Side-chain replacements in a nanobody against an Immunity protein 30 domain-containing protein

The site on this Immunity protein 30 domain-containing protein from Bacillales posed a mixed chemical problem. Its loops presented aromatic rings, a proline and exposed backbone groups, while acidic side chains lay both in those loops and along the neighbouring helices. A binder had to cover the nonpolar patches without stranding polar groups that would otherwise bond to water. The binder here was a 124-residue nanobody, and the target sequence may represent one domain of the full protein.

Target sequence: MDLSDMLNSIQLSQNSNAVMELVRLNEKTKEWGLILTPDDAKTLVVSRNKVLRDHARVELSIGVLKELIEVFSTSPYMDQEHYVDTLNELQEIFYYLRNETEDKFSDAKLIQLMNEFYNGSCAGSIELLRSKMEELAENFRRNIALPNSLFKGDD

Starting nanobody: QVQLQESGGGLVQAGDSLRLSCAASGRTFDIFFMGWFRQAPGKEREFVAGIKVRQTITHYADFVKGRFTISRDNVKNTVYLQMNSLKPEDTAVYYCAANERFLLGGRLEVTVYWGQGTQVTVSS

Backbone model:
């Protein structure tokens, strides 16, 4: 009877189309040595639906997951052996960050910020990235200066 | 556990070439990435070039613009940075880095090993 449960049921009915969309990204990501099997893509969609439910969100598009794949696939630290596990962790970190910053920043800006830390000071560590995003969320709550990349395109 | 030995730095003139080497020794089996970073005076350390060792896929910072080439000798666990058309702006200490993945308490962790750095100075 929960609204979240009803809306997640709608998202589950769309899973087969989402799997196809993700597998099509292989045309772009294979250049970087990264391939999703259909089972990999299904795992990502299931994890997405769980993360959305856990954060009381409804999204009909898999656009966030697609953008995470597109942005992070060019990272020197993304490898095939841990590709799906890393993408699952990135989904959880993204929705945490989006909620803690109260939807003030676009999805693209948040994903770009995550990627900059992931490739930079985090050096490919998901655990350090999570800690950095928690720090950013705390700075947001205190109105302390945030990274310039959230307000500019580039430096 | 992993030691990185850098060589090949020096003083050169603008337009010259240099070849940097970095040999990894010790427990290198779980290294998945090797690469080069640089730090100029008054600037933060920045990525230059790297290679995913298993797939032999190379990555370059935008400022490289085809002037530098990274390569790897799989047998020796050694990476090379061929630097051509050097500019005074390339003056920096160049650091080799290697990233290792391992499980600690069931979580995937990453350790970064750094070399001591090699000075590259490009005079005009």
């Amino acid at each position: 009877m929960d609204l979240s449960d009803m809306l997640n049921s709608i998202q589950l009915s769309q899973n087969s189309n989402a799997v196809m969309e993700l597998v099509r990204l292989n045309e772009k990501t294979k250049e970087w040595g990264l391939i999703l099997t259909p089972d990999d893509a299904k795992t990502l969609v299931v994890s997405r639906n769980k993360v959305l439910r856990d954060h009381a969100r409804v999204e009909l598009s898999i656009g966030v997951l697609k953008e995470l794949i597109e942005v992070f696939s060019t990272s020197p630290y993304m490898d095939q052996e841990h590709y799906v596990d890393t993408l699952n962790e990135l989904q959880e970190i993204f929705y945490y960050l989006r909620n803690e910053t109260e939807d003030k920043f676009s999805d693209a800006k948040l994903i770009q910020l995550m990627n900059e830390f992931y490739n930079g000071s985090c050096a490919g560590s998901i655990e350090l990235l999570r800690s950095k995003m928690e720090e950013l969320a705390e700075n947001f709550r205190r109105n302390i200066a945030l990274p310039n990349s959230l307000f500019k395109g580039d430096d | 556990q992993v030691q990185l030995q850098e060589s090949g730095g020096g003083l050169v003139q603008a337009g010259d070439s240099l070849r940097l080497s970095c040999a990894a020794s010790g427990r290198t089996f779980d290294i998945f990435f090797m690469g080069w970073f640089r730090q100029a005076p008054g600037k933060e350390r920045e990525f230059v070039a790297g290679i995913k060792v298993r797939q032999t896929i190379t990555h370059y910072a935008d400022f490289v613009k085809g002037r530098f080439t990274i390569s790897r000798d799989n047998v020796k666990n050694t990476v090379y940075l061929q630097m051509n058309s050097l500019k005074p702006e390339d003056t920096a200490v160049y650091y080799c880095a290697a990233n290792e993945r391992f499980l600690l308490g069931g979580r995937l962790e990453v350790t970064v090993y750094w070399g001591q750095g090699t000075q590259v100075t490009v005079s005009s």

Residues were numbered sequentially along each chain, without an antibody numbering scheme. All structures and changes in binding described here were computational predictions, and none was an experimental observation. Each round made replacements in the binder and compared the result with the reference, the best design up to that point.

Round 1. With p.His59Arg + p.Val110Phe, computed binding went down sharply. In the starting design, His59 of CDR2 lay against target Trp32 and Pro76 and hydrogen-bonded to the backbone of Thr74, while Val110 of CDR3 rested on target Ser125. The variant could not be placed reliably, so its contacts were unknown. A long, flexible arginine may have been a poor substitute for a compact ring that both packed and bonded, but the bulk of phenylalanine could also have been responsible. The starting design remained the reference.

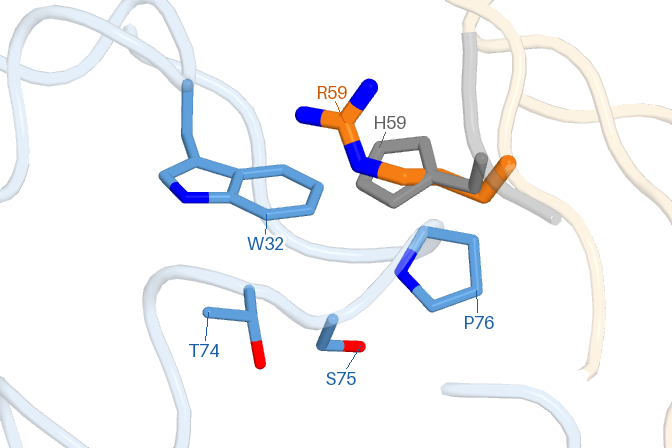
Close-up of p.His59Arg with target Trp32, Thr74, Ser75 and Pro76, showing the old side chain in gray, the new one in orange and the target's residues in blue. Dashes in these pictures mark polar contacts in a single prediction; the text follows the consensus of the predictions, so the two can differ.

Round 2. The pair p.Asn99Trp + p.Val110His sent computed binding up. In CDR3, Trp99 preserved the asparagine's packing on target Tyr77 and its hydrogen bond to the Ala123 backbone. His110 covered target Gly124 as well as Ser125. Elsewhere, binder Phe32 reached target Asp79, and binder Arg101 gained a hydrogen bond to the target backbone at Gly124. Tryptophan plausibly suited its place by offering a broad ring while retaining a hydrogen-bond donor, although its contribution was not isolated. Both replacements entered the reference.

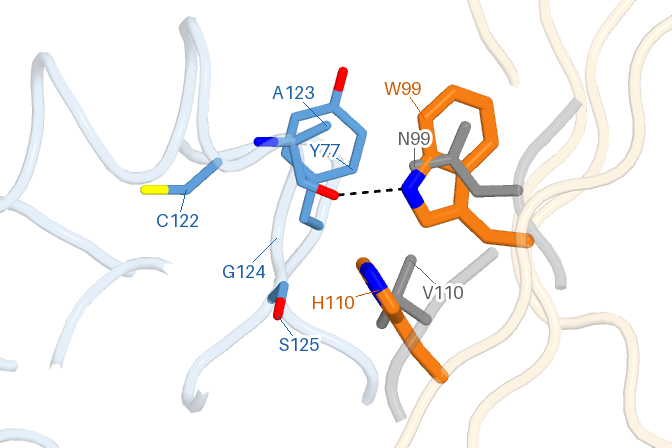
Close-up of p.Asn99Trp + p.Val110His with target Tyr77, Ala123, Gly124 and Ser125.

Round 3. After p.Phe32Arg + p.Arg54Asp, computed binding fell a long way. Phe32 of CDR1 had packed on target Tyr77 and Asp79, and Arg54 of CDR2 had formed a salt bridge with target Glu81. Arg32 took over that bridge but gave up the packing, and Asp54 found no lasting partner. Binder Lys52 also lost its bond to the target backbone at Ser75, although framework Phe47 gained contact with target Pro76. Relocating the salt bridge apparently did not make up for losing an aromatic contact and bringing a carboxylate toward an acidic loop. The reference was retained.

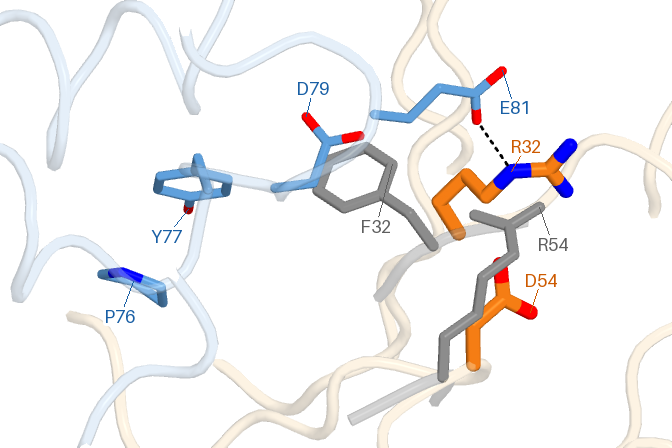
Close-up of p.Phe32Arg + p.Arg54Asp with target Pro76, Tyr77, Asp79 and Glu81.

Round 4. For p.Lys52Tyr + p.Trp99Tyr + p.Leu108Tyr, computed binding was far lower. In the reference, Lys52 of CDR2 packed on target Pro76 and hydrogen-bonded to the backbone of Trp32, Ser75 and Met78. Leu108 of CDR3 sat against target His82, Asp85 and Thr86. No dependable model of the new complex emerged. A lysine ammonium group can donate to several carbonyl oxygens at once, which a tyrosine hydroxyl cannot match. That was one possible cause, alongside the altered shapes at 99 and 108. None of the tyrosines was kept.

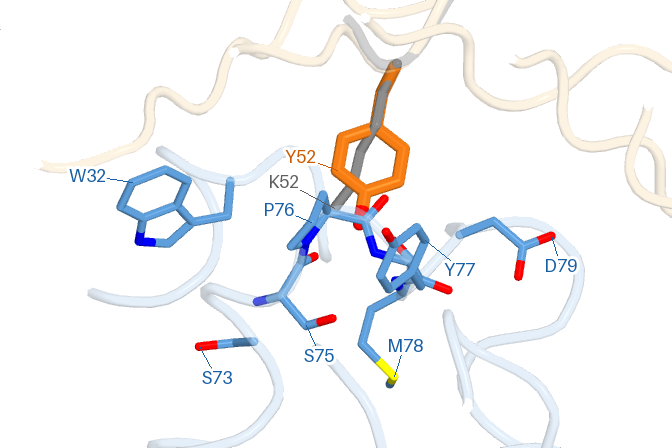
Close-up of p.Lys52Tyr, laid onto the reference pose, with target Trp32, Ser75, Pro76 and Met78.

Round 5. The replacements p.Trp99Thr + p.Arg101Ser drove computed binding steeply down. Thr99 only grazed target Tyr77 and lacked the bond to Ala123. Ser101, also in CDR3, still touched target His82, but lost the arginine's salt bridge with Asp79 and its bonds to the Tyr77 and Gly124 backbone. Binder Leu108 slipped off target Asp85. New contacts from binder Phe37, Phe47 and Arg54, to target Tyr77, Pro76 and Asp79 respectively, did not compensate. Shortening both side chains probably left this part of the interface underfilled, and the reference stood.

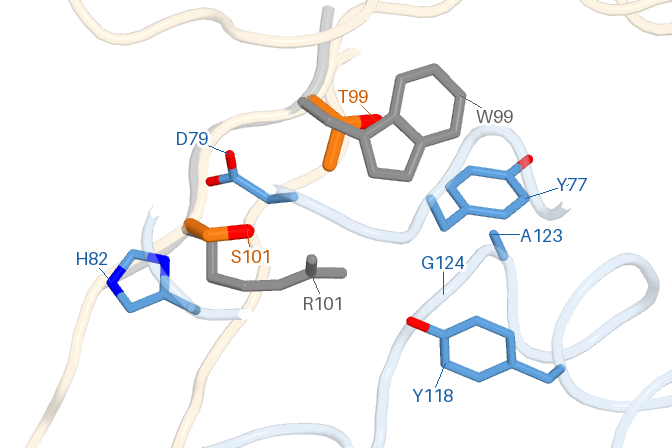
Close-up of p.Trp99Thr + p.Arg101Ser with target Tyr77, Asp79, His82, Ala123 and Gly124.

Round 6. Computed binding dropped heavily with p.Trp99Phe + p.Leu108Phe. The variant's position on the target was uncertain. Phenylalanine kept an aromatic ring at 99 but lacked the indole NH, the likely donor to the target backbone at Ala123. At 108 it put a wider, flat group where leucine had fitted against target His82, Asp85 and Thr86. Either difference could have mattered, and the variant was set aside.

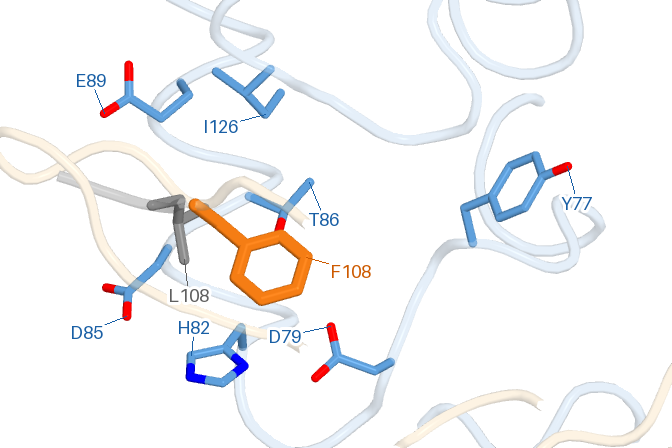
Close-up of p.Leu108Phe, laid onto the reference pose, with target His82, Asp85, Thr86 and Glu89.

Round 7. With p.Leu103Arg + p.His110Ser, computed binding went down. Leu103 of CDR3 had merely brushed target His82 and Asp85, whereas Arg103 formed a salt bridge with Asp85. Ser110 stayed on target Ser125 but no longer covered Gly124. An exposed salt bridge often yields little because both charges are already well hydrated, so this one may have been worth less than the lost packing. The reference did not change.

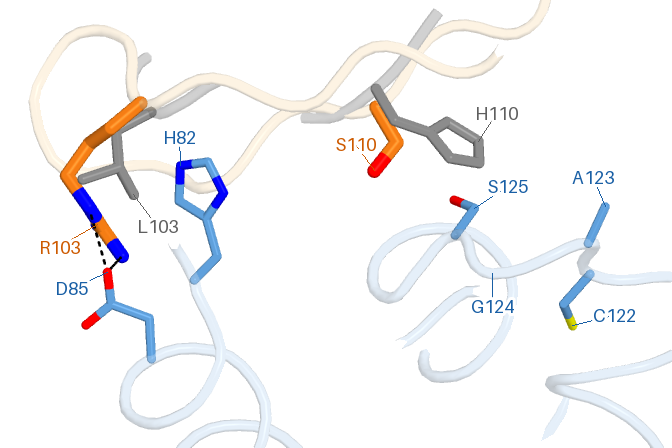
Close-up of p.Leu103Arg + p.His110Ser with target His82, Asp85, Gly124 and Ser125.

Round 8. The combination p.Lys52Met + p.Phe102Asn took computed binding far below that of the reference. No binding mode could be assigned with confidence. Methionine resembled lysine in length but could not donate hydrogen bonds to the target backbone at Trp32, Ser75 and Met78. Because Phe102 of CDR3 had only skimmed target His82, the lysine was the likelier cause, though an effect of Asn102 on loop shape was not excluded. Neither replacement was carried forward.

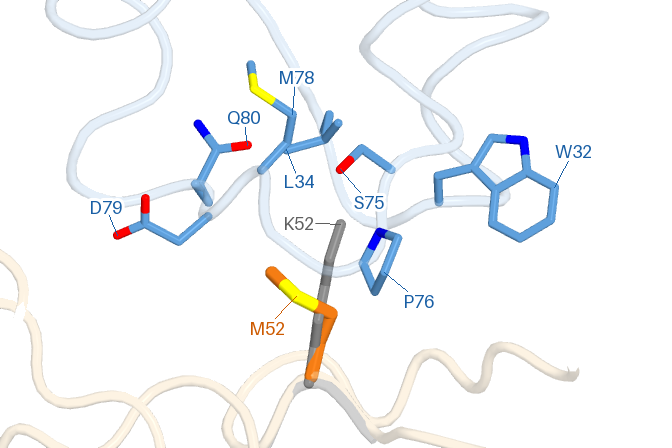
Close-up of p.Lys52Met, laid onto the reference pose, with target Trp32, Ser75, Pro76 and Met78.

Round 9. A large fall in computed binding followed p.Phe102Leu + p.Leu108Arg. The complex again lacked a trustworthy arrangement. Target Asp85 and Glu89 lay near position 108, but any attraction to arginine did not rescue this variant. The leucine's close nonpolar fit against target His82 and Thr86 may have counted for more than charge, although the smaller side chain at 102 might also have contributed. The reference was kept.

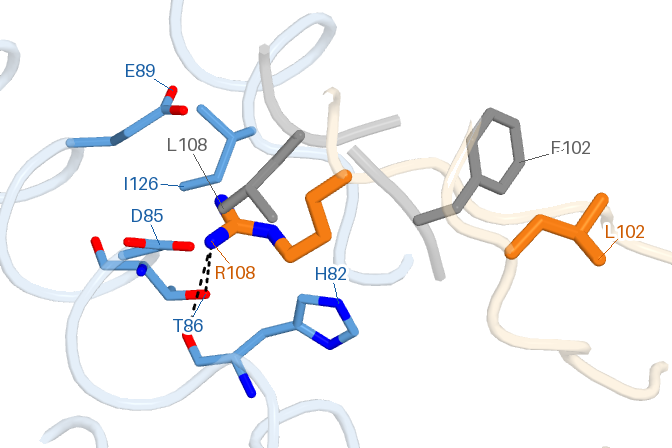
Close-up of p.Phe102Leu + p.Leu108Arg with target His82, Asp85, Thr86 and Glu89.

Round 10. Under p.Phe32Leu + p.Leu108Ala, computed binding went down by a wide margin. The variant had no well-defined placement. Leucine removed the ring that had lain on target Tyr77 and Asp79, and alanine was probably too short to span target His82, Asp85 and Thr86. Together with the earlier variants at 108, this suggested that size and shape mattered beyond hydrophobicity, though that position was never changed alone. Both replacements were discarded.

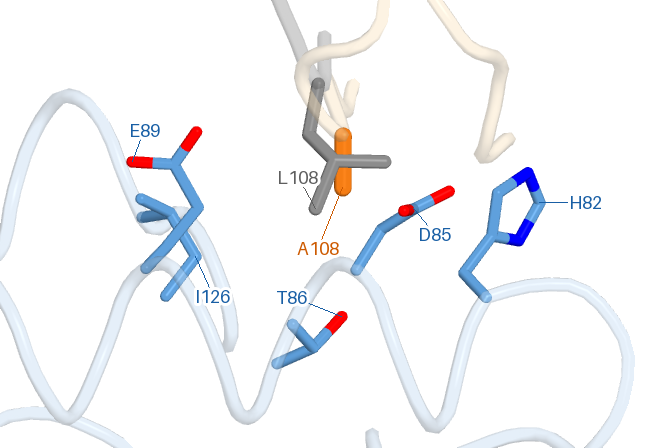
Close-up of p.Leu108Ala with target His82, Asp85, Thr86 and Glu89.

Round 11. The pair p.Phe32Asp + p.Lys52Gly lowered computed binding greatly. The resulting complex was too uncertain for its contacts to be read. Aspartate would have brought a negative charge close to target Asp79 and Glu81, while glycine removed the whole side chain that had bonded to the target backbone around Pro76. Either could plausibly have destabilized the interface. The round 2 design remained the reference.

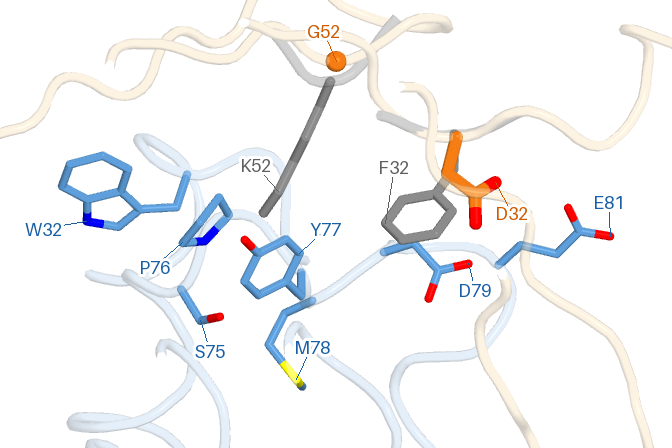
Close-up of p.Phe32Asp + p.Lys52Gly, laid onto the reference pose, with target Trp32, Pro76, Tyr77, Asp79 and Glu81.

Round 12. With p.Glu109Tyr + p.His110Thr, computed binding went up sharply. Glu109 of CDR3 had made no persistent contact, and Tyr109 touched target Glu127 only lightly. Thr110 packed on target Ser125, hydrogen-bonded to the Gly124 backbone and used its own backbone to bond to Glu127. Binder Arg107 gained a salt bridge with target Glu92, and the backbone of binder Leu108 bonded to target Glu89. Removing a carboxylate near an acidic surface may have let this stretch settle closer. Threonine also offered a methyl group for packing that the serine of round 7 lacked. The two effects were not separated, and the pair became part of the reference.

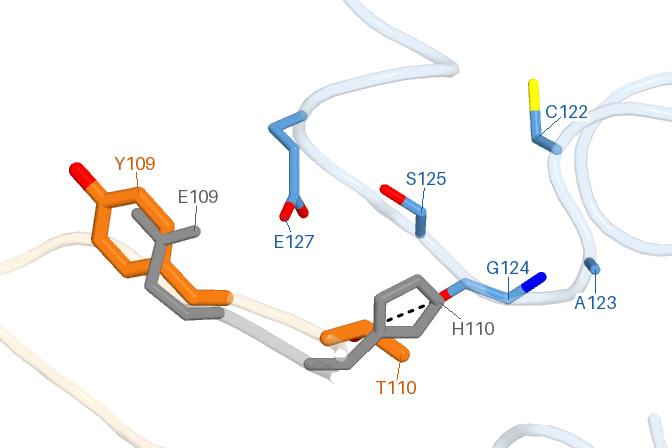
Close-up of p.Glu109Tyr + p.His110Thr with target Gly124, Ser125 and Glu127.

Round 13. Computed binding declined steeply for p.Arg54Phe + p.Arg101Tyr + p.Leu108Arg. No convincing complex was obtained. Phe54 could not keep the salt bridge to target Glu81. Tyr101 put a rigid ring in place of an arginine that had paired with target Asp79, packed on His82 and bonded to Tyr118 and the Tyr77 and Gly124 backbone. Arg108 repeated a replacement from round 9. The loss could not be apportioned among them, and the reference was unchanged.

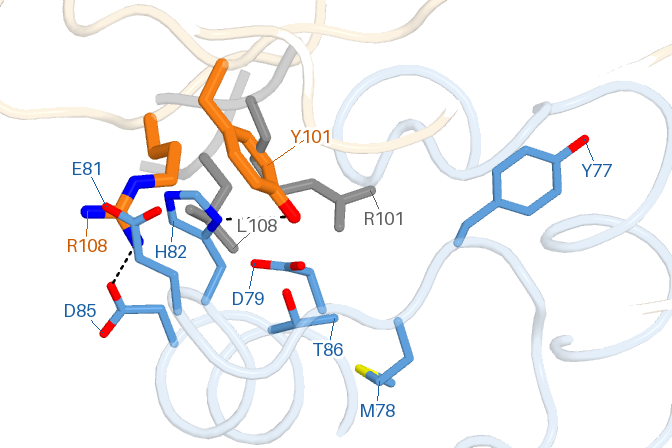
Close-up of p.Arg101Tyr + p.Leu108Arg with target Tyr77, Asp79, His82, Asp85 and Thr86.

Round 14. The set p.Phe33Leu + p.Arg101Ile + p.Val112Ile raised computed binding. Leu33 of CDR1 maintained the packing on target Pro76 and Tyr77, and Ile112 of CDR3, like the valine, hardly reached target Ala123. Ile101 kept the contact with target His82 but none of the arginine's polar bonds. Binder Phe47 gained target Pro76, and binder His59 regained its bond to the Thr74 backbone, while binder Gln55 and Leu103 left target Gly33 and Asp85, respectively. These contacts did not clearly explain the gain. They did indicate that the arginine's bonds were dispensable in this setting, perhaps because they had barely repaid the cost of burying a charge. All three replacements joined the reference.

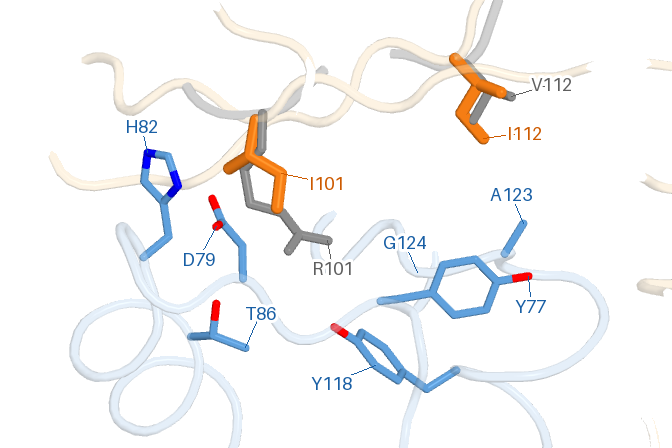
Close-up of p.Arg101Ile + p.Val112Ile with target Tyr77, Asp79, His82 and Ala123.

Round 15. After p.Arg54Phe + p.Thr58Val + p.Ile101Tyr, computed binding went far down. The variant did not dock in any reliable way. Thr58 of CDR2 had been only marginally in touch with target Trp32, so suspicion fell mainly on the replacements shared with round 13. Phe54 removed the charge that paired with target Glu81, and Tyr101 may have been too bulky beside target His82. The variant was not adopted.

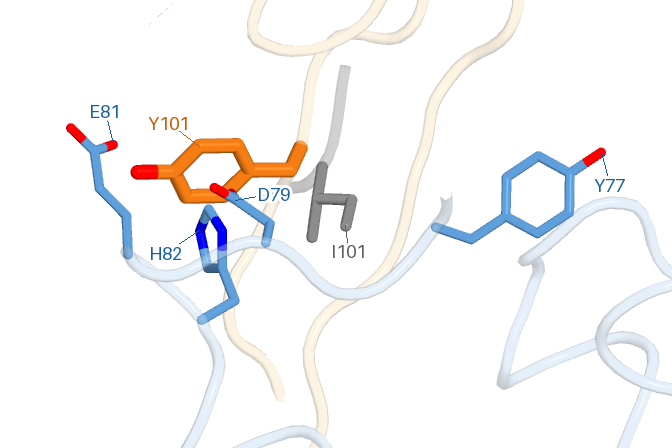
Close-up of p.Ile101Tyr, laid onto the reference pose, with target Tyr77, Asp79, Glu81 and His82.

The round 14 design was the best overall, with computed binding far above that of the starting nanobody and a confidently modelled interface. It carried p.Phe33Leu + p.Asn99Trp + p.Arg101Ile + p.Glu109Tyr + p.Val110Thr + p.Val112Ile.

Final nanobody: QVQLQESGGGLVQAGDSLRLSCAASGRTFDIFLMGWFRQAPGKEREFVAGIKVRQTITHYADFVKGRFTISRDNVKNTVYLQMNSLKPEDTAVYYCAAWEIFLLGGRLYTTIYWGQGTQVTVSS

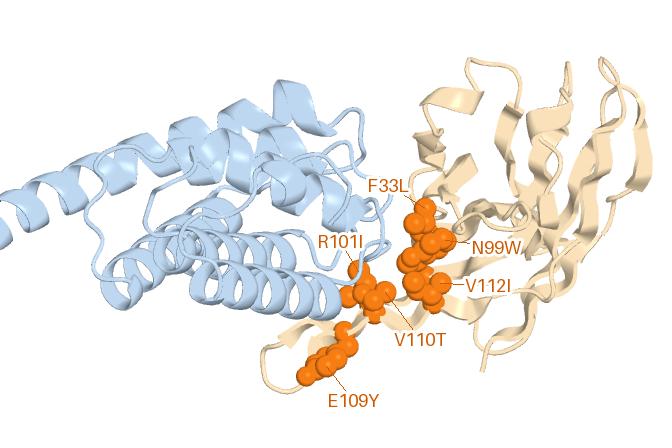
The whole final complex, with the target in pale blue, the binder in pale orange and the side chains that differ from the start as orange spheres.

Because replacements were always made in groups, the preferences at single positions remained inferences. The predictions favored nonpolar cover for target Pro76 and Tyr77, supplied by binder Phe32, Leu33, Phe47 and Trp99, with the tryptophan also bonding to the target backbone at Ala123. They favored hydrogen-bond donors for the adjacent target backbone, namely binder Lys52 and His59, with His59 and Ile57 covering target Trp32. Against target His82, the preferred binder side chains were branched aliphatic ones, Ile101 and Leu108. Along target Ser125 and Glu127, the favored pairing was a small, branched, polar Thr110 beside an uncharged Tyr109, which packed on Glu127 in the final model. Binder Arg54 and Arg107 supplied salt bridges to target Glu81 and Glu92, although Arg107 also lay near the like charge of target Arg130.

The predictions disfavored variants that removed Lys52, Phe32, Arg54 or Trp99, made Leu108 larger, smaller or charged, or put serine or tyrosine at 101. They also argued against placing carboxylates near the target's acidic residues, and against adding arginines for charge alone where packing had to be given up in exchange.